# Antibody Fv variants against ribosomal protein bL21

The target is large ribosomal subunit protein bL21 (rplU) from Prochlorococcus marinus.

Target sequence: MAEKPAAKPKAAAAKAEAKDQSDSYAIVEASGQQFWLQPNRYYDLDRLQAAVDDTVTLENVLLIKDGKNDTTVGQPYVKGASVELKVMDHRRGPKIIVYKMRPKKKTRRKNGHRQELTRVMVQSISIDGKALS

Starting Fv, numbered sequentially along each chain: VH: QVQLQESGPGLVKPSQTLSLTCTVSGYSITSGYYWHWIRQHPGKGLEWIGSIAYSGSTDYNPSLKSLVTISADTSKNQFSLKLSSVTAADTAVYYCARSEMELFGYFDYWGQGTTVTVSS VL: DIQMTQSPSSVSASVGDRVTITCKASKGISSAVAWYQQKPGKAPEPLIYAASSLQSGVPSRFSGSGSGTDFTLTISSLQPEDFATYYCQQYVSFPLTFGQGTKLEIK

Modelled complex:
């Protein structure tokens, strides 16, 4: 008993629990892009028309991993899969300045462009109405 | 530049509602950023209570969700915390804080803190 | 919830020593980790964001490293003003969560 066999079981259990919590995700298609969404995390998507605090459901789910290393791949979409989002705010992305290549021209206007974005919080990832997290 | 200052009563009786206000100067709370309440229990670590975004959207710690309300008074550039049905476990130093637009949840400005004691 | 576990709970060290504080997340959080310094009677002050980026005005003896689940804060040459409690914090997932703190005592 001088070694640490009793302490190892508790550490192993904590590690196993932590690993399970970190593995769930869904890959979705929105606005021609793919997003790797995990529960209770926020993401900036192209502007959505939904109001702040509304729930938006994405159904174009390409892949789901359920945190036990079970992966479901869509063909192209996973049937019955969905991701529920809450709209946190509507915002504009970083300013991008578009310059013209005219060495002796003085541009009186800076053409600032900022992508219109909606920040969302992932509420749940579901398959067949059953939430994974 | 940007300053946050908490205000409110330092002593609250059990079962009452704790009400605190954060006054923001140097920036309009509707122009950007996320505005948070964080508390620190005696001899313990920090606990995030919740936030109100510049958009008005609120998010709460699930452990407190049924008891907490965060709101804004944009005409006074203030945001407030109400915590109902307090117990001795709610005794803490309460901070208001700002988090960045890009690094949501990273707190770059903090108020000085206000001590709230819940006692009969 | 993502749990943040700091080690050690406290440390005593001498001026000039190198001190390392660790923080472990219960889930992968990429590099979304901040470190704060709190002196007695004061609010926490930001030190590091994004695991390794130094907040403006913070002395260069402070550094951070790590990604995924294992993170460290290092003070390369301890100074008397570094007596404080240090917290790590994840900011990738709600609820936002902090480590339990590491109290640094200087002898």
């Amino acid at each position: 008993m001088a070694e640490k066999p009793a302490a190892k079981p508790k550490a192993a259990a904590a590690k196993a629990e932590a690993k399970d919590q970190s593995d769930s995700y869904a890959i979705v298609e929105a606005s021609g892009q793919q997003f790797w969404l995990q529960p209770n995390r926020y993401y900036d998507l192209d502007r959505l028309q939904a109001a702040v605090d509304d729930t938006v459901t994405l159904e174009n789910v390409l892949l789901i991993k359920d945190g036990k290393n079970d992966t479901t791949v869509g063909q192209p979409y996973v049937k019955g899969a969905s991701v529920e989002l809450k709209v946190m705010d509507h915002r504009r992305g970083p300013k991008i300045i578009v310059y013209k290549m005219r060495p002796k021209k003085k541009t009186r206007r800076k053409n600032g462009h900022r992508q219109e974005l909606t920040r969302v919080m992932v509420q749940s990832i579901s398959i067949d109405g059953k939430a994974l997290s | 530049q940007v300053q946050l200052q908490e205000s409110g009563p330092g002593l609250v009786k059990p079962s009452q509602t704790l009400s605190l206000t954060c006054t923001v100067s140097g920036y309009s709370i509707t122009s950007g950023y996320y505005w948070h309440w964080i508390r620190q229990h005696p001899g313990k670590g920090l606990e995030w209570i919740g936030s109100i975004a510049y958009s008005g959207s609120t998010d709460y710690n699930p452990s407190l969700k049924s008891l907490v309300t965060i709101s804004a008074d944009t005409s006074k550039n203030q945001f407030s915390l109400k915590l109902s049905s307090v117990t001795a476990a709610d005794t803490a130093v309460y901070y208001c804080a700002r988090s960045e637009m890009e690094l949501f949840g990273y707190f770059d400005y903090w108020g000085q803190g206000t001590t709230v004691t819940v006692s009969s | 919830d993502i749990q943040m576990t700091q080690s050690p709970s406290s440390v005593s060290a001498s001026v000039g020593d190198r001190v390392t504080i660790t923080c472990k997340a219960s889930k992968g959080i990429s590099s979304a980790v901040a470190w704060y310094q709190q002196k007695p009677g004061k609010a926490p002050e930001p030190l590091i964001y994004a695991a390794s980026s130094l907040q403006s005005g913070v002395p260069s003896r402070f550094s951070g490293s790590g990604s995924g689940t294992d993170f460290t804060l290092t003070i390369s040459s301890l100074q008397p003003e570094d007596f404080a409690t240090y917290y790590c914090q994840q900011y990738v997932s709600f609820p936002l969560t902090f480590g339990q703190g590491t109290k640094l005592e200087i002898k």

All structures, gains, losses and neutral effects described here are computational estimates, not measurements.

## Heavy-chain Y54Q

The heavy-chain Y54Q design is predicted to perform worse than the starting Fv, which remains the current lead. The mutation replaces an aromatic ring in CDR-H2 with a flexible amide. Neither design can be placed reliably on the target, so contacts offer no explanation.

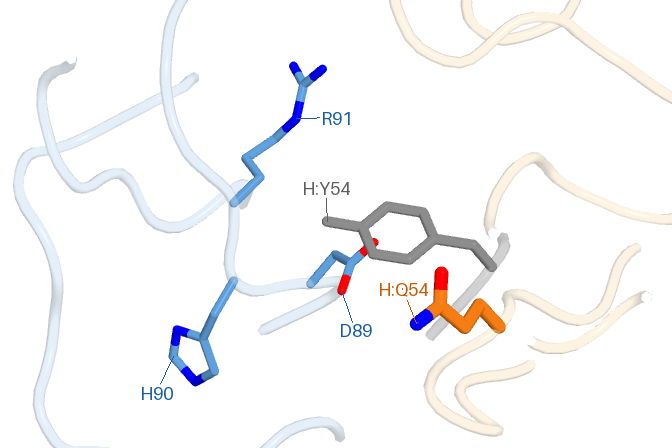
Heavy-chain Y54Q, with the old side chain gray, the new one orange and target D89, H90 and R91 blue. In every panel, a dashed line is a polar contact in that particular model; the text counts only contacts that most of the models share.

## Heavy-chain F104M with light-chain F94S

For predicted binding, heavy-chain F104M with light-chain F94S is detrimental. CDR-H3 and CDR-L3 each lose a ring, but the binding mode stays unresolved and the cause is unclear. Neither mutation is kept.

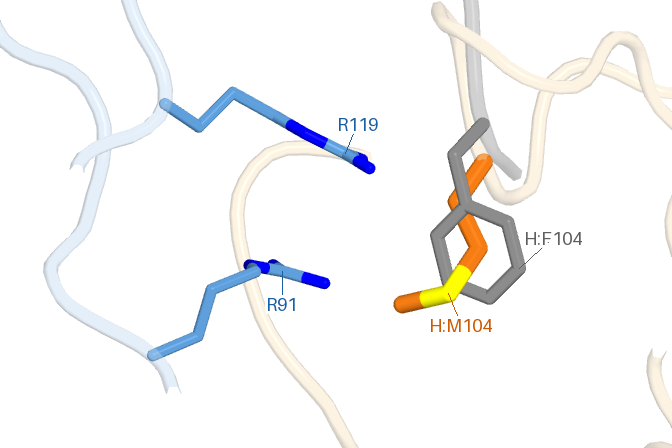
Heavy-chain F104M near target R91 and R119, with the old binder overlaid on the new pose.

## Heavy-chain F104L with light-chain A32Y

Heavy-chain F104L with light-chain A32Y seems to enhance predicted affinity, making this design the current lead. A well-defined complex now appears. In CDR-H3, L104 rests its hydrophobic side chain against target Y42 and M88, while its backbone hydrogen-bonds to Y42. Y32 in CDR-L1 makes no consistent target contact, though the two mutations arrive together and neither can take sole credit.

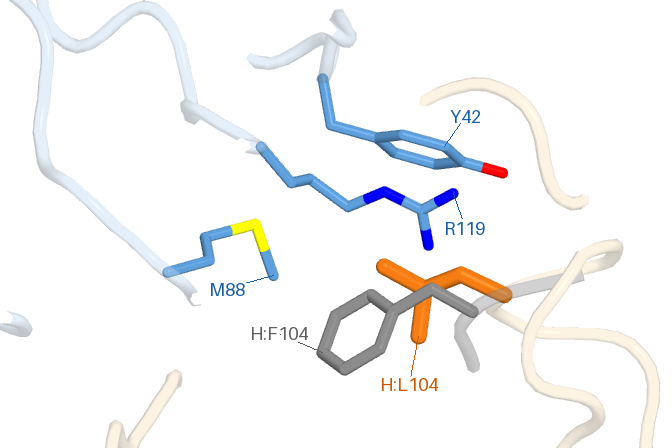
Heavy-chain F104L with target Y42, M88 and R119.

## Heavy-chain Y34Q, S57L and T58W with light-chain V92W

The design combining heavy-chain Y34Q, S57L and T58W with light-chain V92W is predicted to perform far worse than the current lead. In the lead, heavy-chain Y34 hydrogen-bonds to target D89 and R119, heavy-chain S57 to target D53, and the heavy-chain T58 backbone to target K86. Light-chain V92 lies against target R41. The mutant has no dependable pose, perhaps because it loses hydroxyls while adding bulk.

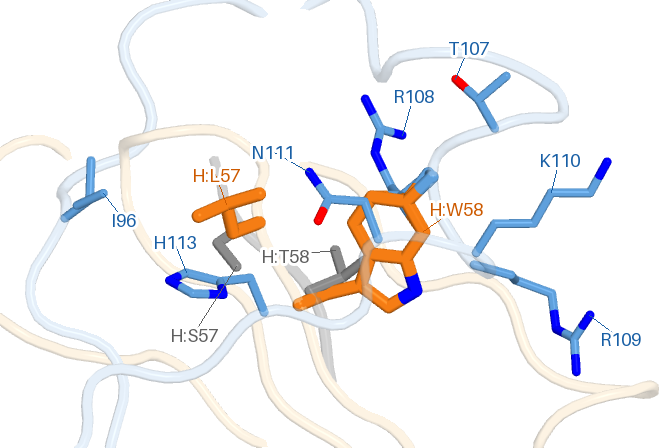
Heavy-chain T58W and S57L near target I96, R108 and R109, with the old binder overlaid on the new pose.

## Heavy-chain Y34H, S57R and D59W with light-chain V92S

Together, heavy-chain Y34H, S57R and D59W and light-chain V92S are strongly detrimental to modelled binding. Three of the same contact positions change again, and heavy-chain D59 loses the carboxylate that forms a salt bridge with target K86. No convincing complex emerges, and the damage cannot be assigned to one mutation.

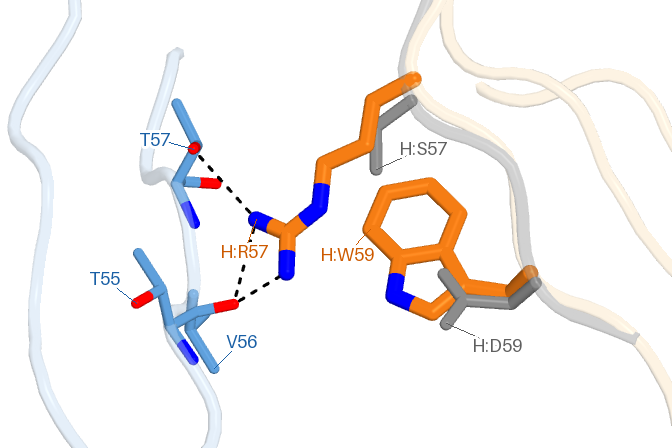
Heavy-chain S57R and D59W near target T55, V56 and T57, with the old binder overlaid on the new pose.

## Heavy-chain D59Q, M101L and E102T with light-chain Y91L

Heavy-chain D59Q, M101L and E102T with light-chain Y91L seem to diminish predicted affinity sharply. In the current lead, heavy-chain D59 and E102 form salt bridges with target K86 and R91, respectively. The heavy-chain M101 backbone hydrogen-bonds to target R119, and the light-chain Y91 backbone to target Y42. Neutralizing two acids that face basic residues may explain why the mutant's placement becomes uncertain.

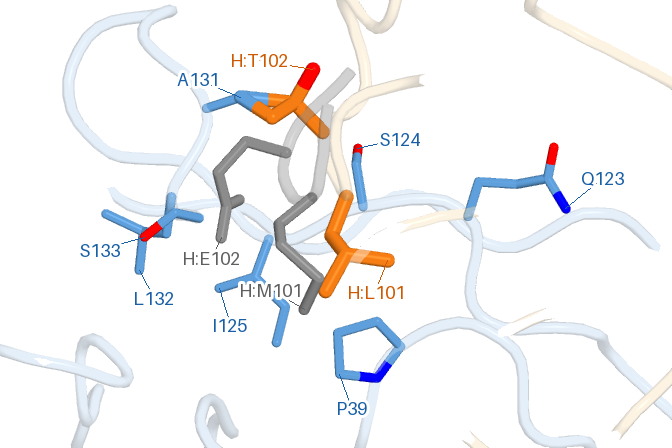
Heavy-chain M101L and E102T near target P39, Q123 and I125, with the old binder overlaid on the new pose.

## Heavy-chain A53Y and Y54H with light-chain K27Q and V92N

With heavy-chain A53Y and Y54H and light-chain K27Q and V92N, the design is predicted to outperform the current lead, and all four carry forward. Heavy-chain Y53 reaches target M88, where alanine had no stable contact. Heavy-chain H54 stays against target D89 but loses the tyrosine's hydrogen bond to the target H90 backbone.

Light-chain Q27 hydrogen-bonds to target S22, which lysine only grazed. Light-chain N92 replaces valine's packing against target R41 with hydrogen bonds, and light-chain Y32 now engages R41 too. These gains plausibly outweigh losses elsewhere, including the contact between heavy-chain L104 and target M88, but no mutation's share is isolated.

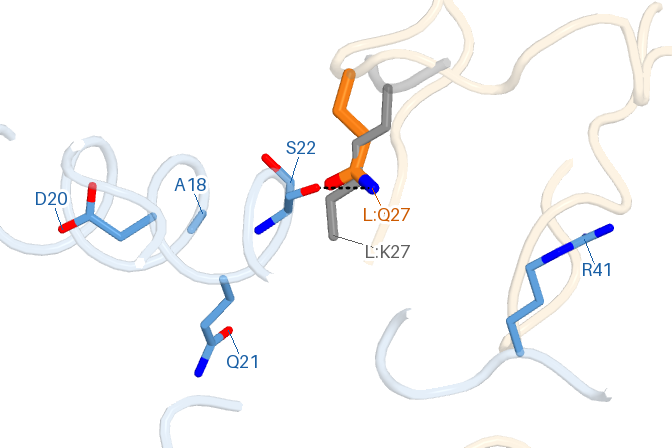
Light-chain K27Q with target D20, S22 and R41.

## Heavy-chain Y34F

For predicted binding, heavy-chain Y34F is highly detrimental. This CDR-H1 tyrosine hydrogen-bonds to target D89 and R119, whereas the phenylalanine design has no reliable pose. Only the hydroxyl is removed, which suggests that its bonds anchor the interface.

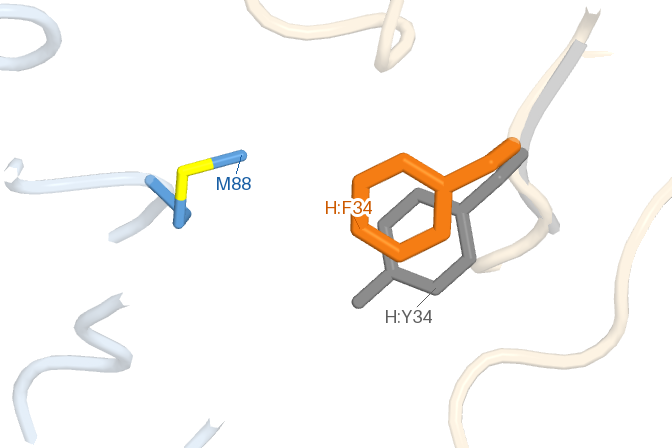
Heavy-chain Y34F near target M88, with the old binder overlaid on the new pose.

## Heavy-chain M101F

Heavy-chain M101F seems to leave predicted affinity intact and is not adopted. Methionine lies against target R91, while the ring also reaches target D44, L117 and R119, keeping the backbone hydrogen bond to R119. Losses may offset this wider packing, among them the salt bridge from heavy-chain E102 to target R91 and the hydrogen bond from light-chain Y32 to target R41.

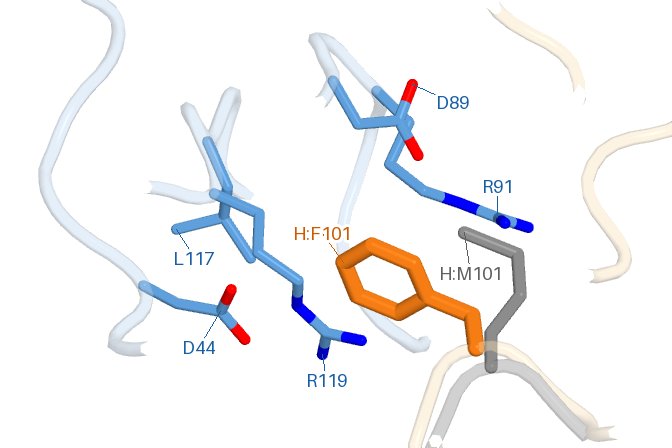
Heavy-chain M101F with target D44, R91, L117 and R119.

## Heavy-chain S57F

The heavy-chain S57F design is predicted to fare far worse than the current lead. This CDR-H2 serine hydrogen-bonds to target D53 and sits against target M88. Phenylalanine cannot make that bond and may be too large for the space, and the binding mode is no longer well defined.

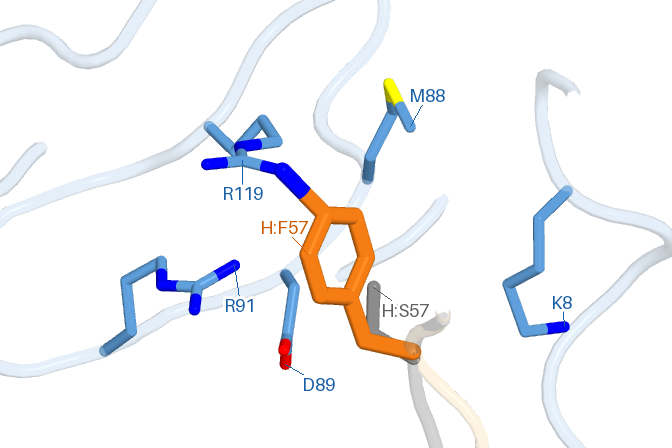
Heavy-chain S57F near target M88, D89 and R91, with the old binder overlaid on the new pose.

## Heavy-chain M101W

Heavy-chain M101W is beneficial for modelled binding, and this design becomes the current lead. Tryptophan retains methionine's contact with target R91 and backbone hydrogen bond to target R119, and adds packing against target D44 and R119. Its broad indole may suit the flat charged groups of the two arginines. As with phenylalanine, the heavy-chain E102 salt bridge disappears, but here light-chain Y32 keeps its hydrogen bond to target R41.

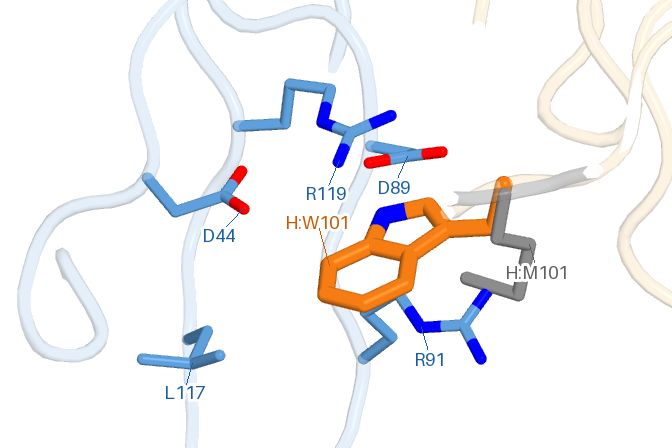
Heavy-chain M101W with target D44, R91 and R119.

## Heavy-chain Y53W

Heavy-chain Y53W seems to diminish predicted affinity. Tyrosine rests on hydrophobic target M88, whereas tryptophan meets acidic target D89 in a shifted pose. Despite some new contacts, heavy-chain Y34 loses its bond to target R119, and heavy-chain H54 and S55 lose packing. The larger ring may fit CDR-H2 poorly.

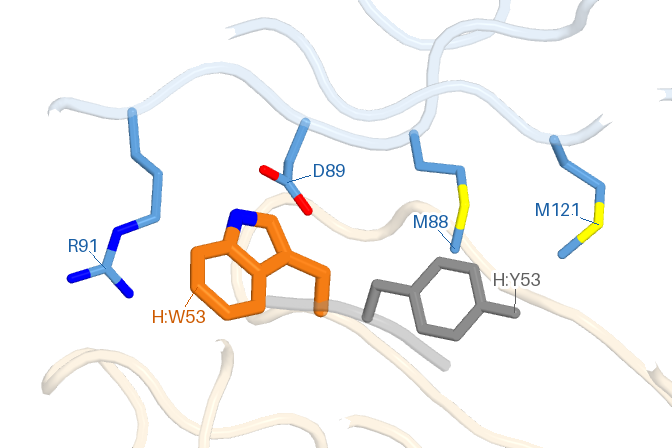
Heavy-chain Y53W with target M88 and D89.

## Light-chain N92E

The light-chain N92E design is expected to perform worse than the current lead, in which this asparagine now hydrogen-bonds to target Q38. Glutamate instead forms salt bridges with target K15 and R41. However, the pose moves, separating heavy-chain Y53 from target M88 and heavy-chain H54 from target D89, and breaking the heavy-chain Y34 bond to target R119. The new charge pairs apparently do not compensate.

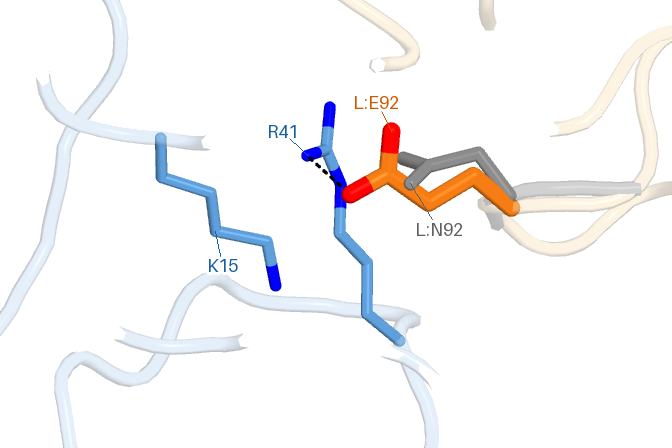
Light-chain N92E near target K15 and R41, with the old binder overlaid on the new pose.

## Heavy-chain T58D and E102V

For computed binding, heavy-chain T58D with E102V is strongly detrimental. In the current lead, T58 bonds to target K86 through its backbone, and E102 only brushes target Y42. The mutant cannot be placed with confidence, a loss these modest contacts do not readily explain.

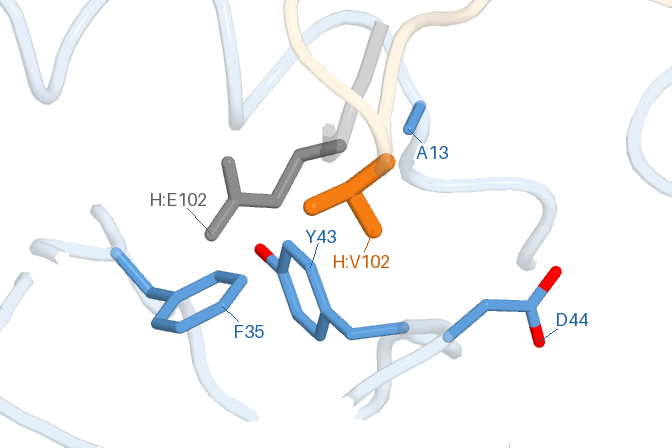
Heavy-chain E102V near target F35, Y43 and D44, with the old binder overlaid on the new pose.

## Overall design and target preferences

The best design carries heavy-chain A53Y, Y54H, M101W and F104L with light-chain K27Q, A32Y and V92N. It is predicted to bind far better than the starting Fv, through a confidently modelled interface lying mostly on the target's strands.

Its sequence: VH: QVQLQESGPGLVKPSQTLSLTCTVSGYSITSGYYWHWIRQHPGKGLEWIGSIYHSGSTDYNPSLKSLVTISADTSKNQFSLKLSSVTAADTAVYYCARSEWELLGYFDYWGQGTTVTVSS VL: DIQMTQSPSSVSASVGDRVTITCKASQGISSYVAWYQQKPGKAPEPLIYAASSLQSGVPSRFSGSGSGTDFTLTISSLQPEDFATYYCQQYNSFPLTFGQGTKLEIK

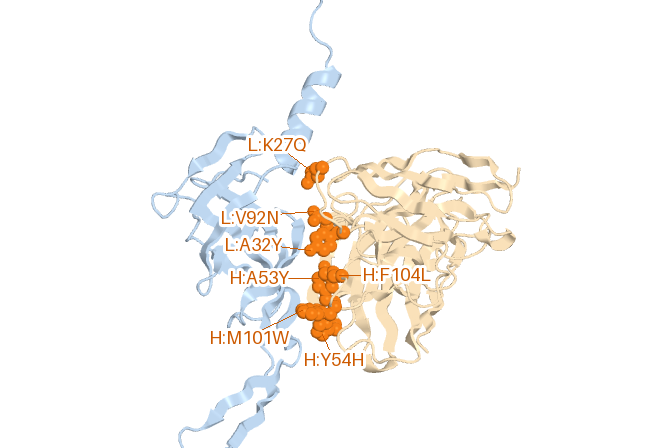
The whole complex, with the target pale blue, the binder pale orange and side chains that differ from the start as orange spheres.

The predictions favor precise polar contacts from the heavy chain: tyrosine at 34 for target D89 and R119, a small hydroxyl side chain at 57 for target D53 and, on less direct evidence, aspartate at 59 for target K86. For packing, they favor heavy-chain W101 against target D44, R91 and R119, heavy-chain Y53 against target M88, and heavy-chain L104 against target Y42. Light-chain Y32, neutral N92 and F94 extend the interface to target R41, Q38 and M121, respectively.

They disfavor removing the heavy-chain Y34 hydroxyl, placing bulk at heavy-chain 57, enlarging heavy-chain Y53 to tryptophan, and adding salt bridges at light-chain 92 at the expense of the contacts around target M88 and D89.